User: The target is the lysozyme inhibitor LprI family protein from Burkholderia.

Target sequence: MEAVRRCVLDQQLQQIDSAYRSLARKLRQRNPDAAAQLAKSQTGWAGFAGDTCDYVKTTNPQQMIPSDAWLNCWVDFSRARGRILKKWEAQLTQPN

Starting nanobody, numbered sequentially along the chain: EVQLVESGGGLVQAGGSLRLSCVASGITISNRYMAWYRQPPGNERDWVATIYDSSTNYADSVKGRFTVSRDNAKNTLYLQMNSLEPEDTATYYCWDQRDYIWGQGTLVTVSS

Predicted starting complex, target first:
């Protein structure tokens, strides 16, 4: 169970890193101030997700092994972040 | 201020070994989800290994040759690299999930 959840999180974090780098590269070419704002957003997201998932691990509302609760929480946050990063990149490249 | 500083890279012959270090300041790394990545010359950055608590995971290309570990007393993450191959040539980066912080990288060159 933990090994499967760990693999899923590893994959999601790799996908986020790829999506973030792709968006950041395009922003640096178009609007360097927005690229700096994206960097702050990424750090803020990670801090918020980390605090939230620490809370979930502690309260453990589904009565799981605490490390599994933490992993599930991070997988959920990571999937959502990956989707929004890809959405923002798509919006940059859409023709008017 | 949070910083990750990698060191231990250099030139090594194929079949050799290196131990990379990533010293953290501004955070305590115990029990954190951290990773090593590498960027081969002219290529995209690739994942190498992760550690969370006592659990580790590795890319297929390095399994059995690389070992990630940490020393909580020194606040340092390590990557032990054995049986190095020319394809392992890259700049190696330490990454901290919680603060989304990267180090500046350390270059490993493996000659045939």
């Amino acid at each position: 169970m933990e090994a499967v959840r760990r693999c899923v999180l590893d994959q999601q974090l790799q996908q986020i890193d790829s999506a973030y780098r792709s968006l950041a590269r395009k922003l640096r070419q178009r609007n360097p101030d927005a690229a700096a704002q994206l960097a702050k957003s990424q750090t803020g997201w990670a801090g918020f997700a980390g605090d939230t998932c620490d809370y979930v691990k502690t309260t453990n509302p589904q009565q799981m092994i605490p490390s599994d609760a933490w992993l599930n929480c991070w997988v959920d946050f990571s999937r959502a972040r990956g989707r929004i990063l890809k959405k923002w990149e798509a919006q940059l490249t859409q023709p008017n | 201020e949070v910083q990750l500083v990698e060191s231990g890279g250099g030139l090594v012959q194929a079949g050799g070994s290196l131990r990379l270090s990533c010293v953290a300041s501004g955070i305590t790394i115990s029990n954190r989800y951290m990773a090593w990545y590498r960027q081969p010359p002219g290529n995209e950055r690739d994942w190498v290994a992760t550690i969370y608590d006592s659990s580790t995971n590795y890319a297929d290309s390095v399994k059995g040759r690389f070992t990630v570990s940490r020393d909580n007393a020194k606040n340092t993450l390590y990557l032990q690299m054995n049986s190095l191959e020319p394809e392992d040539t890259a700049t190696y980066y330490c990454w901290d999930q919680r603060d989304y912080i990267w180090g500046q990288g350390t270059l490993v060159t493996v000659s045939s």

All structures and binding outcomes discussed here come from computation, not measurement.

What does T50D/I51Q in CDR2 do?

Model: Predicted binding is reduced, so the start remains the running best. Binder T50 hydrogen-bonds to target R6 and D10, while I51 only grazes R6. The variant has no reliable modelled placement. An aspartate beside D10 could be repelled, but either mutation may be responsible.

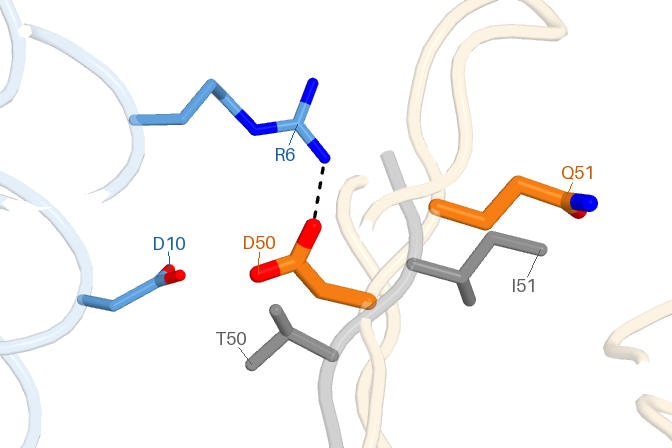
Close-up of T50D/I51Q with target R6 and D10, showing old side chains in gray, new ones in orange and target residues in blue. Only one of the repeated predictions is pictured each time, with dashes for its possible hydrogen bonds; the description keeps to bonds found in a majority of the models.

User: What about Q97R in CDR3?

Model: It underperforms in silico and is dropped. Binder Q97 rests against target L13 and W74, and with arginine the complex becomes uncertain. A long, charged side chain plausibly fits poorly on that nonpolar patch.

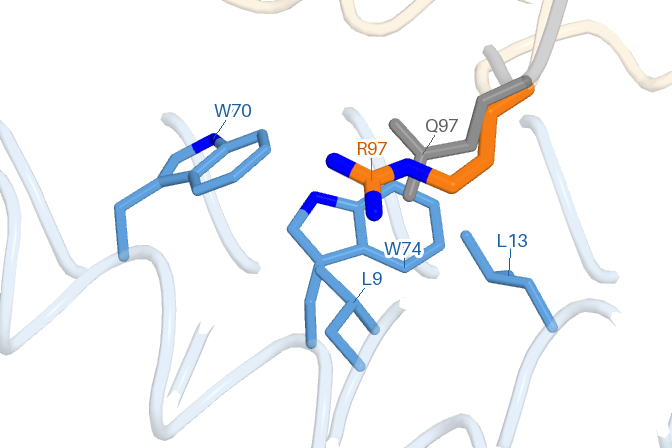
Q97R with target L9, L13, W70 and W74.

User: How does Y100I, also in CDR3, fare?

Model: Computed binding goes down sharply. Binder Y100 hydrogen-bonds to target D17 and lies against Q42 and A46. Isoleucine has neither the flat ring nor the hydroxyl, which may be why no dependable binding arrangement emerges. The start is still the running best.

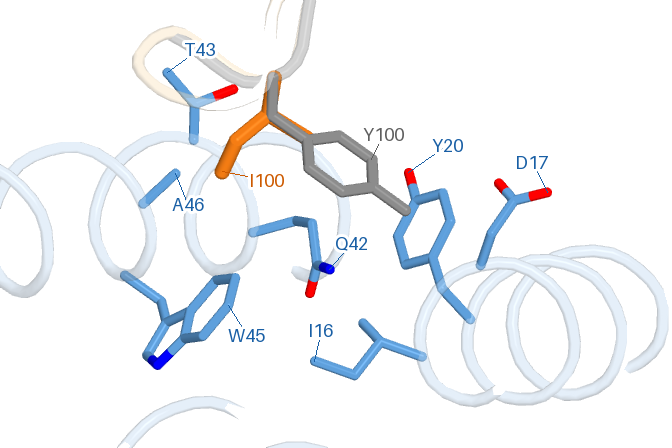
Y100I laid onto the earlier design's pose, with target I16, D17, Y20, Q42, T43, W45 and A46.

User: And Q97L/D99E?

Model: Predicted binding is greatly improved, and this becomes the running best. Binder L97 meets target L13 and W74 just as glutamine does, while position 99 only brushes target T43 with either acid. Leucine probably suits the patch because it covers nonpolar surface without burying a polar amide. That makes it the likelier contributor, though the mutations are not tested separately.

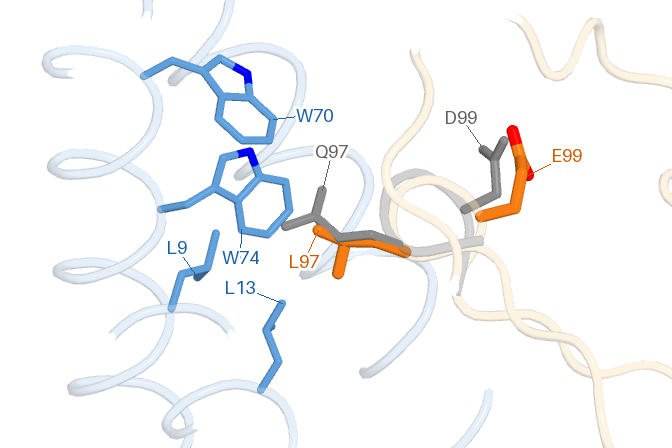
Q97L/D99E with target L9, L13, W70 and W74.

User: What happens with T50N/L97F?

Model: The pair is predicted to weaken binding substantially and is discarded. Binder F97 retains target L13 and W74 and also reaches W45 and A46. However, N50 keeps the hydrogen bond to target D10 while giving up those to R6. Binder Y52 picks up R6, but Y33 comes away from target R6, L9 and W70. The larger ring may displace its neighbours, or the asparagine may be the problem.

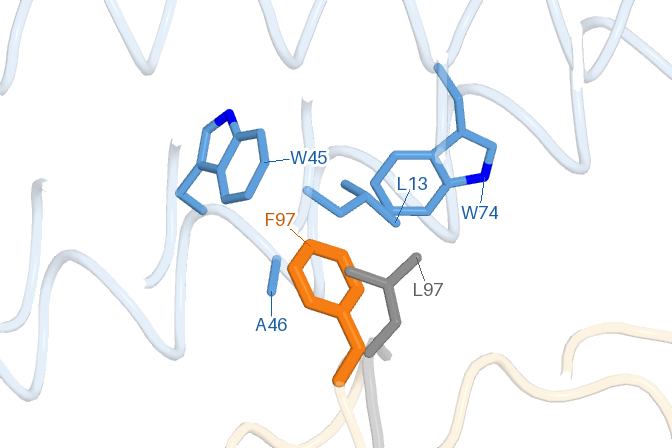
L97F with target L13, W45, A46 and W74.

User: Does S55N/E99K change anything?

Model: Predicted binding is essentially unchanged, so the running best stays. Binder S55, in CDR2, hydrogen-bonds to target R6 through its side chain and backbone, whereas N55 simply leans on it. Binder Y33 also loses touch with R6, and T50 loses its backbone bond there. K99 remains at the fringe near target T43. Unless the effects cancel, neither the serine's bonds nor the charge at 99 matters much.

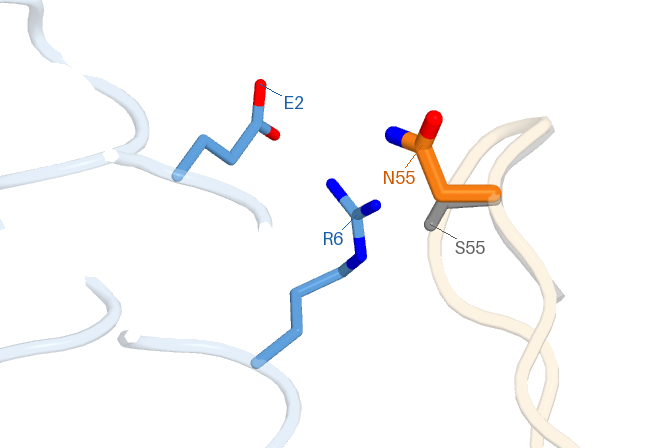
S55N with target E2 and R6.

User: What is the result of L97E?

Model: It is predicted to be very harmful, and leucine stays. Binder L97 sits against target L13 and W74, and the glutamate variant finds no convincing placement. Burying a carboxylate there would cost hydration with little in return. Together with Q97R, this suggests that the patch disfavors charge of either sign.

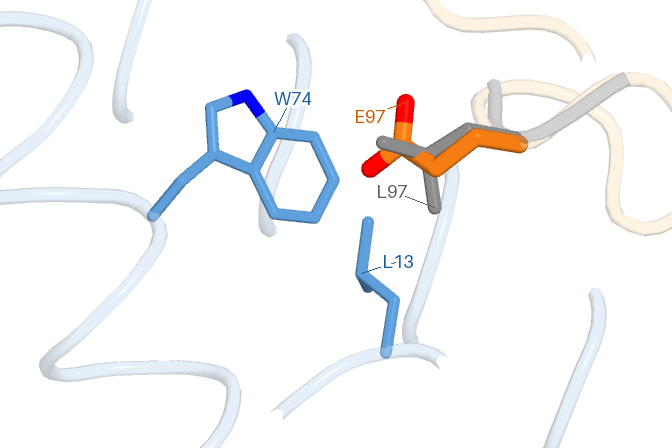
L97E with target L13 and W74.

User: How about Y100F?

Model: Computed binding falls steeply, so the mutation is not kept. In the running best, binder Y100 lies against target Y20, Q42, W45 and A46 and hydrogen-bonds to Q42. Phenylalanine preserves most of the packing, exchanging Y20 for I16, but loses the bond. Since only the hydroxyl is removed, this site appears to need a polar tip on the ring.

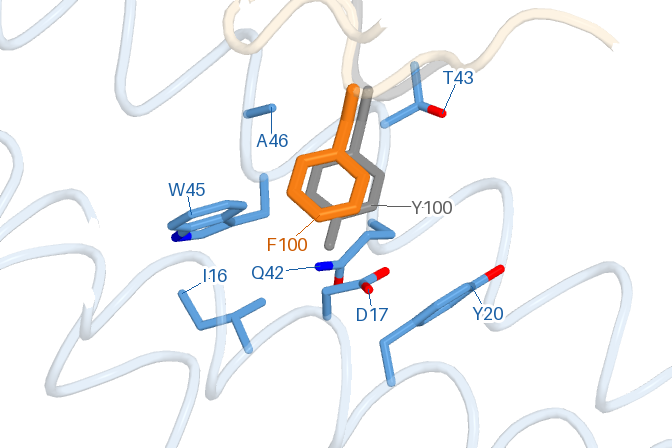
Y100F with target I16, D17, Y20, Q42, T43, W45 and A46.

User: What does S55G do?

Model: It outperforms the running best in silico and takes its place. Binder S55's hydrogen bonds to target R6 disappear, and G55 makes no lasting contact. Binder Y33's packing and T50's backbone bond with R6 go too, so the contacts do not explain the gain. Glycine may let the CDR2 turn adopt a less strained shape.

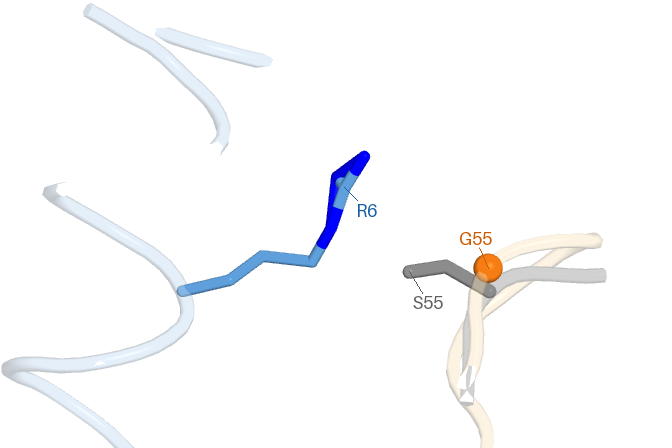
S55G with target R6.

User: And W95S, at the base of CDR3?

Model: Predicted binding is greatly reduced, and tryptophan is retained. Binder W95 covers target L13, which serine does not steadily reach. Binder Y100 also shifts toward target D17 and Y20, losing W45, A46 and its bond to Q42, while R98 gains a backbone bond to target G47. The large ring probably both shields L13 and supports the loop.

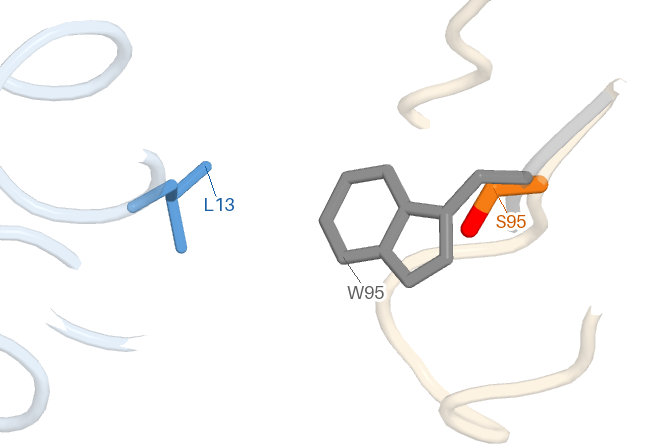
W95S with target L13.

User: How does R98H in CDR3 compare?

Model: It is predicted to be harmless but brings no gain, so arginine stays. Binder R98 rests on target G50 and forms a salt bridge with D51. Histidine instead hydrogen-bonds to D51 and the G47 backbone, lying along this stretch of helix. Elsewhere, binder Y52 bonds to target R6 and Y100 reaches D17 and Y20, while binder R45, T50 and W95 lose interactions with target D17, D10 and L13, respectively. These exchanges seem to balance, suggesting that the D51 salt bridge is replaceable.

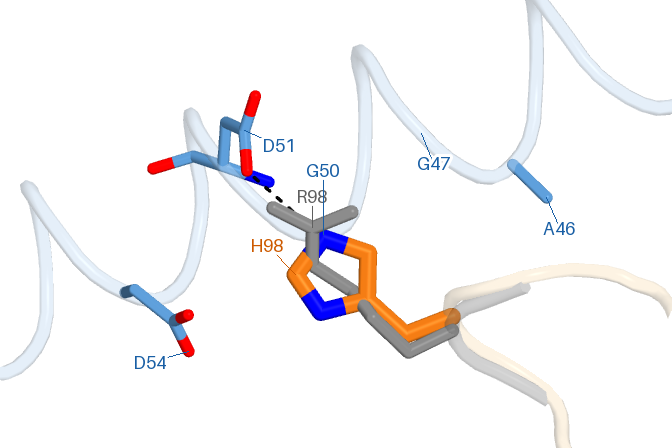
R98H with target A46, G47, G50, D51 and D54.

User: What about N57Q/R98Y?

Model: This pair underperforms by a wide margin in silico and is set aside. Binder N57, in CDR2, hydrogen-bonds to target D10, but the longer glutamine lies against R6 instead. Y98 gives up the D51 salt bridge, hydrogen-bonds to target G47, G50, D54 and W70, and touches W74. Binder R45 loses its salt bridge to target D17, and Y100 switches its bonding from Q42 to D17. The new contacts evidently do not compensate, though the blame cannot be assigned to one mutation.

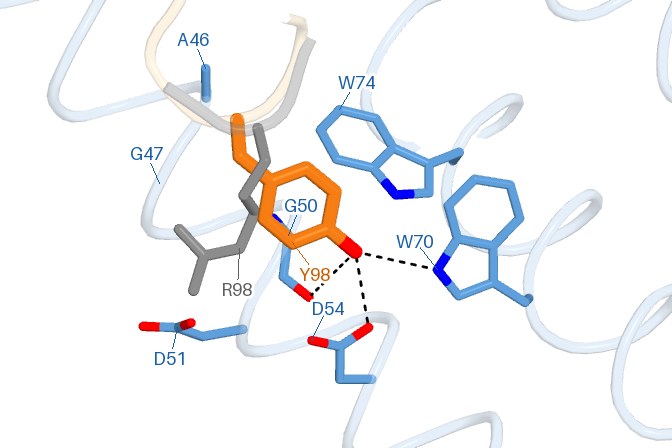
R98Y with target A46, G47, G50, D51, D54, W70 and W74.

User: What comes of Y52L in CDR2?

Model: Computed binding goes up, and Y52L joins Q97L/D99E/S55G in the running best. Binder Y52 lies against target W70 and L71, whereas leucine sits against W70 and R6. Binder T50 and the G55 backbone now hydrogen-bond to R6, although Y33 leaves target W70 and T50 no longer presses against D10. The smaller nonpolar side chain may let R6 settle against the loop while still covering W70.

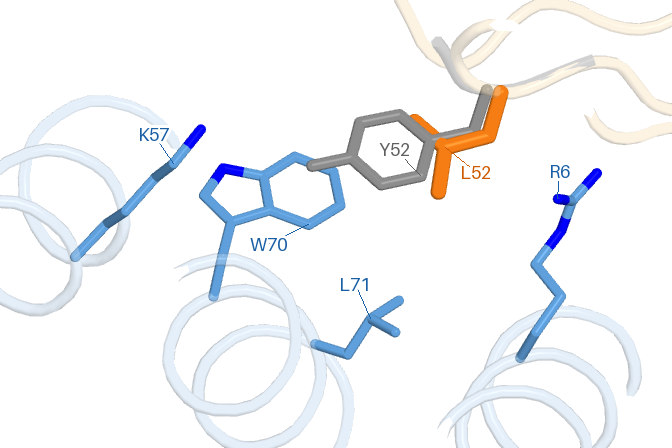
Y52L with target R6, K57, W70 and L71.

User: How does Y33T in CDR1 do?

Model: It is predicted to weaken binding severely and is not carried forward. Binder Y33 covers target L9 and L13 and hydrogen-bonds to D10. Threonine loses all of this and only skims target W70. Binder T50 and G55 also lose their bonds to R6, despite new contacts with target D10 and E2 elsewhere. Tyrosine seems to suit this helix by offering a ring to the leucines and a hydroxyl to the acid.

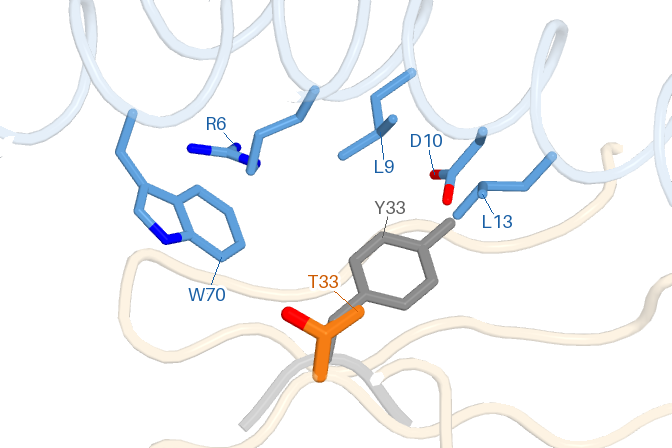
Y33T with target R6, L9, D10, L13 and W70.

User: What does Y100F do on the present running best?

Model: Predicted binding is reduced, so tyrosine remains. Binder F100 keeps target Q42, W45 and A46 and adds I16, but cannot make the hydrogen bond to Q42. The penalty is smaller than before, yet both backgrounds point to a useful hydroxyl.

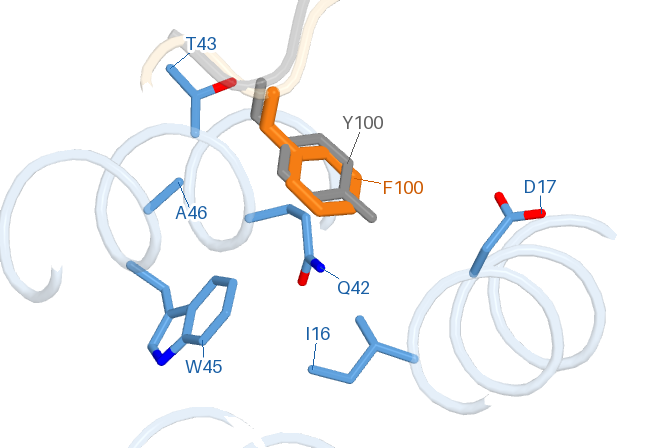
Y100F with target I16, D17, Q42, T43, W45 and A46.

User: And T50N/L52D?

Model: Computed binding drops a long way, leaving the running best in place. Binder D52 forms a salt bridge with target R6 but gives up leucine's packing on R6 and W70. Position 50 switches its hydrogen bond from R6 to D10. Binder S54 gains target E2, while Y33 loses L9 and R45 loses its salt bridge to D17. Ion pairing may be a poor substitute for covering W70, although T50N, present in another unfavorable pair too, could be responsible.

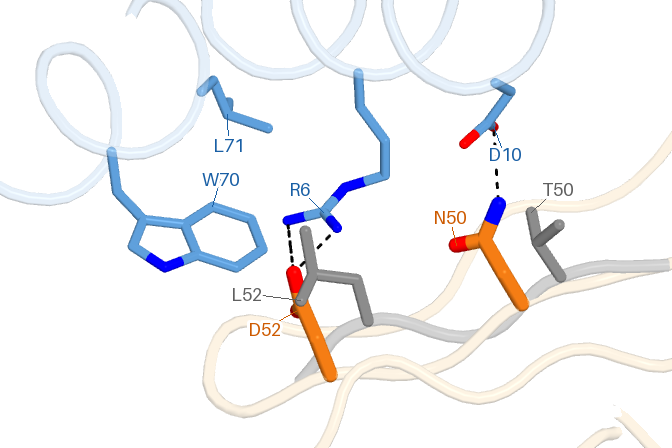
T50N/L52D with target R6, D10, W70 and L71.

User: What is the effect of G55W?

Model: It is predicted to be harmful, and glycine stays. Tryptophan replaces binder G55's backbone bond to target R6 with packing against R6, C7 and D10. Binder Y33 and T50 close in on D10, and Y100 bonds to target D17, but framework R45 loses both D17 and R21. Bulk in this turn may tilt the nanobody, sacrificing distant contacts for local ones.

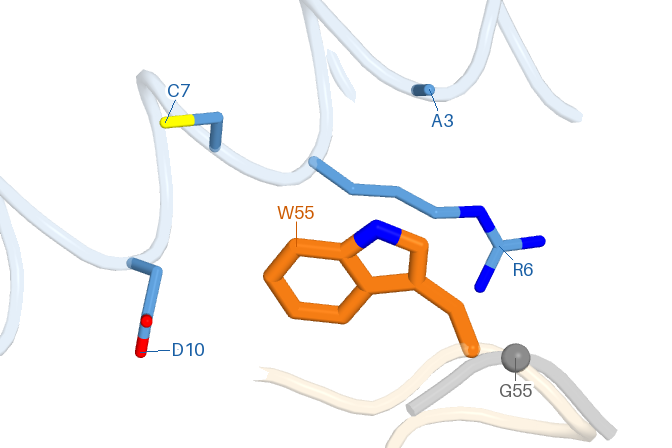
G55W with target A3, R6, C7 and D10.

User: How does G55D/N57D turn out?

Model: It underperforms in silico and is not adopted. Binder D55 keeps the backbone bond to target R6, but D57 replaces a hydrogen bond to target D10 with a close approach of negative charges. Binder R45 loses its salt bridge to target D17, which binder Y37 and Y100 now contact. Repulsion from D10 is a plausible cause, though losing glycine may contribute.

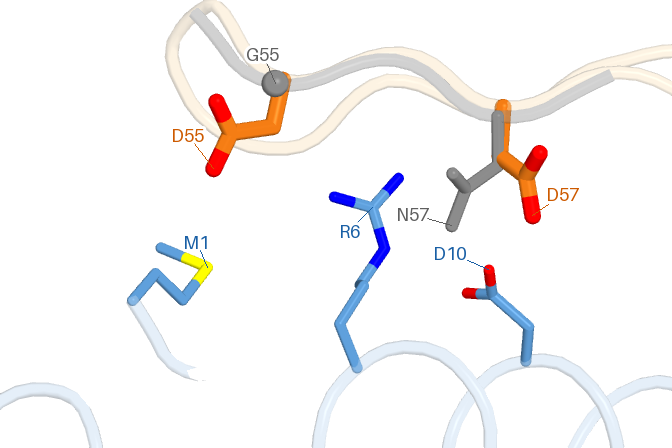
G55D/N57D with target M1, R6 and D10.

User: What about L52K?

Model: Predicted binding goes down, so leucine is kept. Lysine still touches target W70, but loses the packing on R6 and brings its positive charge near target K57. Binder T50's hydrogen bond to R6 disappears as well, while Y33 gains target W70 and W47 gains D10. A cation probably sits uneasily among these basic target residues.

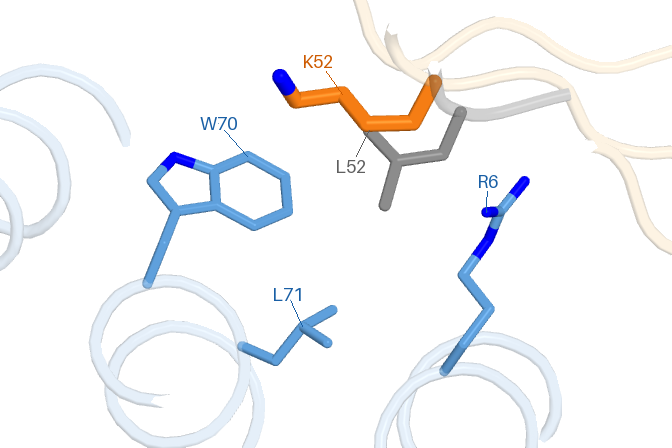
L52K with target R6, W70 and L71.

User: Which design is best overall, and what does this target want from a binder?

Model: The best design carries Y52L/S55G/Q97L/D99E. Its predicted binding is greatly improved over the start, and its modelled interface is confident.

Final sequence: EVQLVESGGGLVQAGGSLRLSCVASGITISNRYMAWYRQPPGNERDWVATILDSGTNYADSVKGRFTVSRDNAKNTLYLQMNSLEPEDTATYYCWDLREYIWGQGTLVTVSS

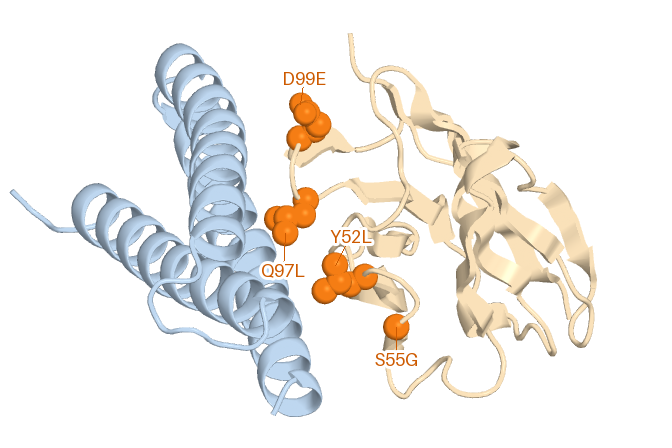
The whole final complex, with the target in pale blue, the binder in pale orange and side chains that differ from the start as orange spheres.

The predictions favor nonpolar cover for target L9, L13 and W74, supplied by binder Y33, W95 and L97. Large aromatics suit 33 and 95, and leucine suits 97. Binder position 100 favors tyrosine, with its ring against target W45 and A46 and its hydroxyl available to Q42.

In CDR2, the predictions favor leucine at 52 against target R6 and W70, and glycine at 55. The neutral, polar T50 and N57 bond to target R6 and D10 and are worth retaining, although they are only ever changed alongside other positions.

At the edges, binder R98 pairs with target D51 and D54, though histidine does about as well, and position 99 appears tolerant. Framework E44 pairs with target R21 and R25, and R45 with D17, while binder W47 and W102 rest on target Q14 and D17. These framework positions are not varied, so their importance is untested.

The predictions argue against charge at binder 97 or 52, acids facing target D10, bulk at 55, small residues at 33 or 95, and removing the hydroxyl at 100. Extra contacts are not enough to improve predicted binding when they come at the cost of existing ones.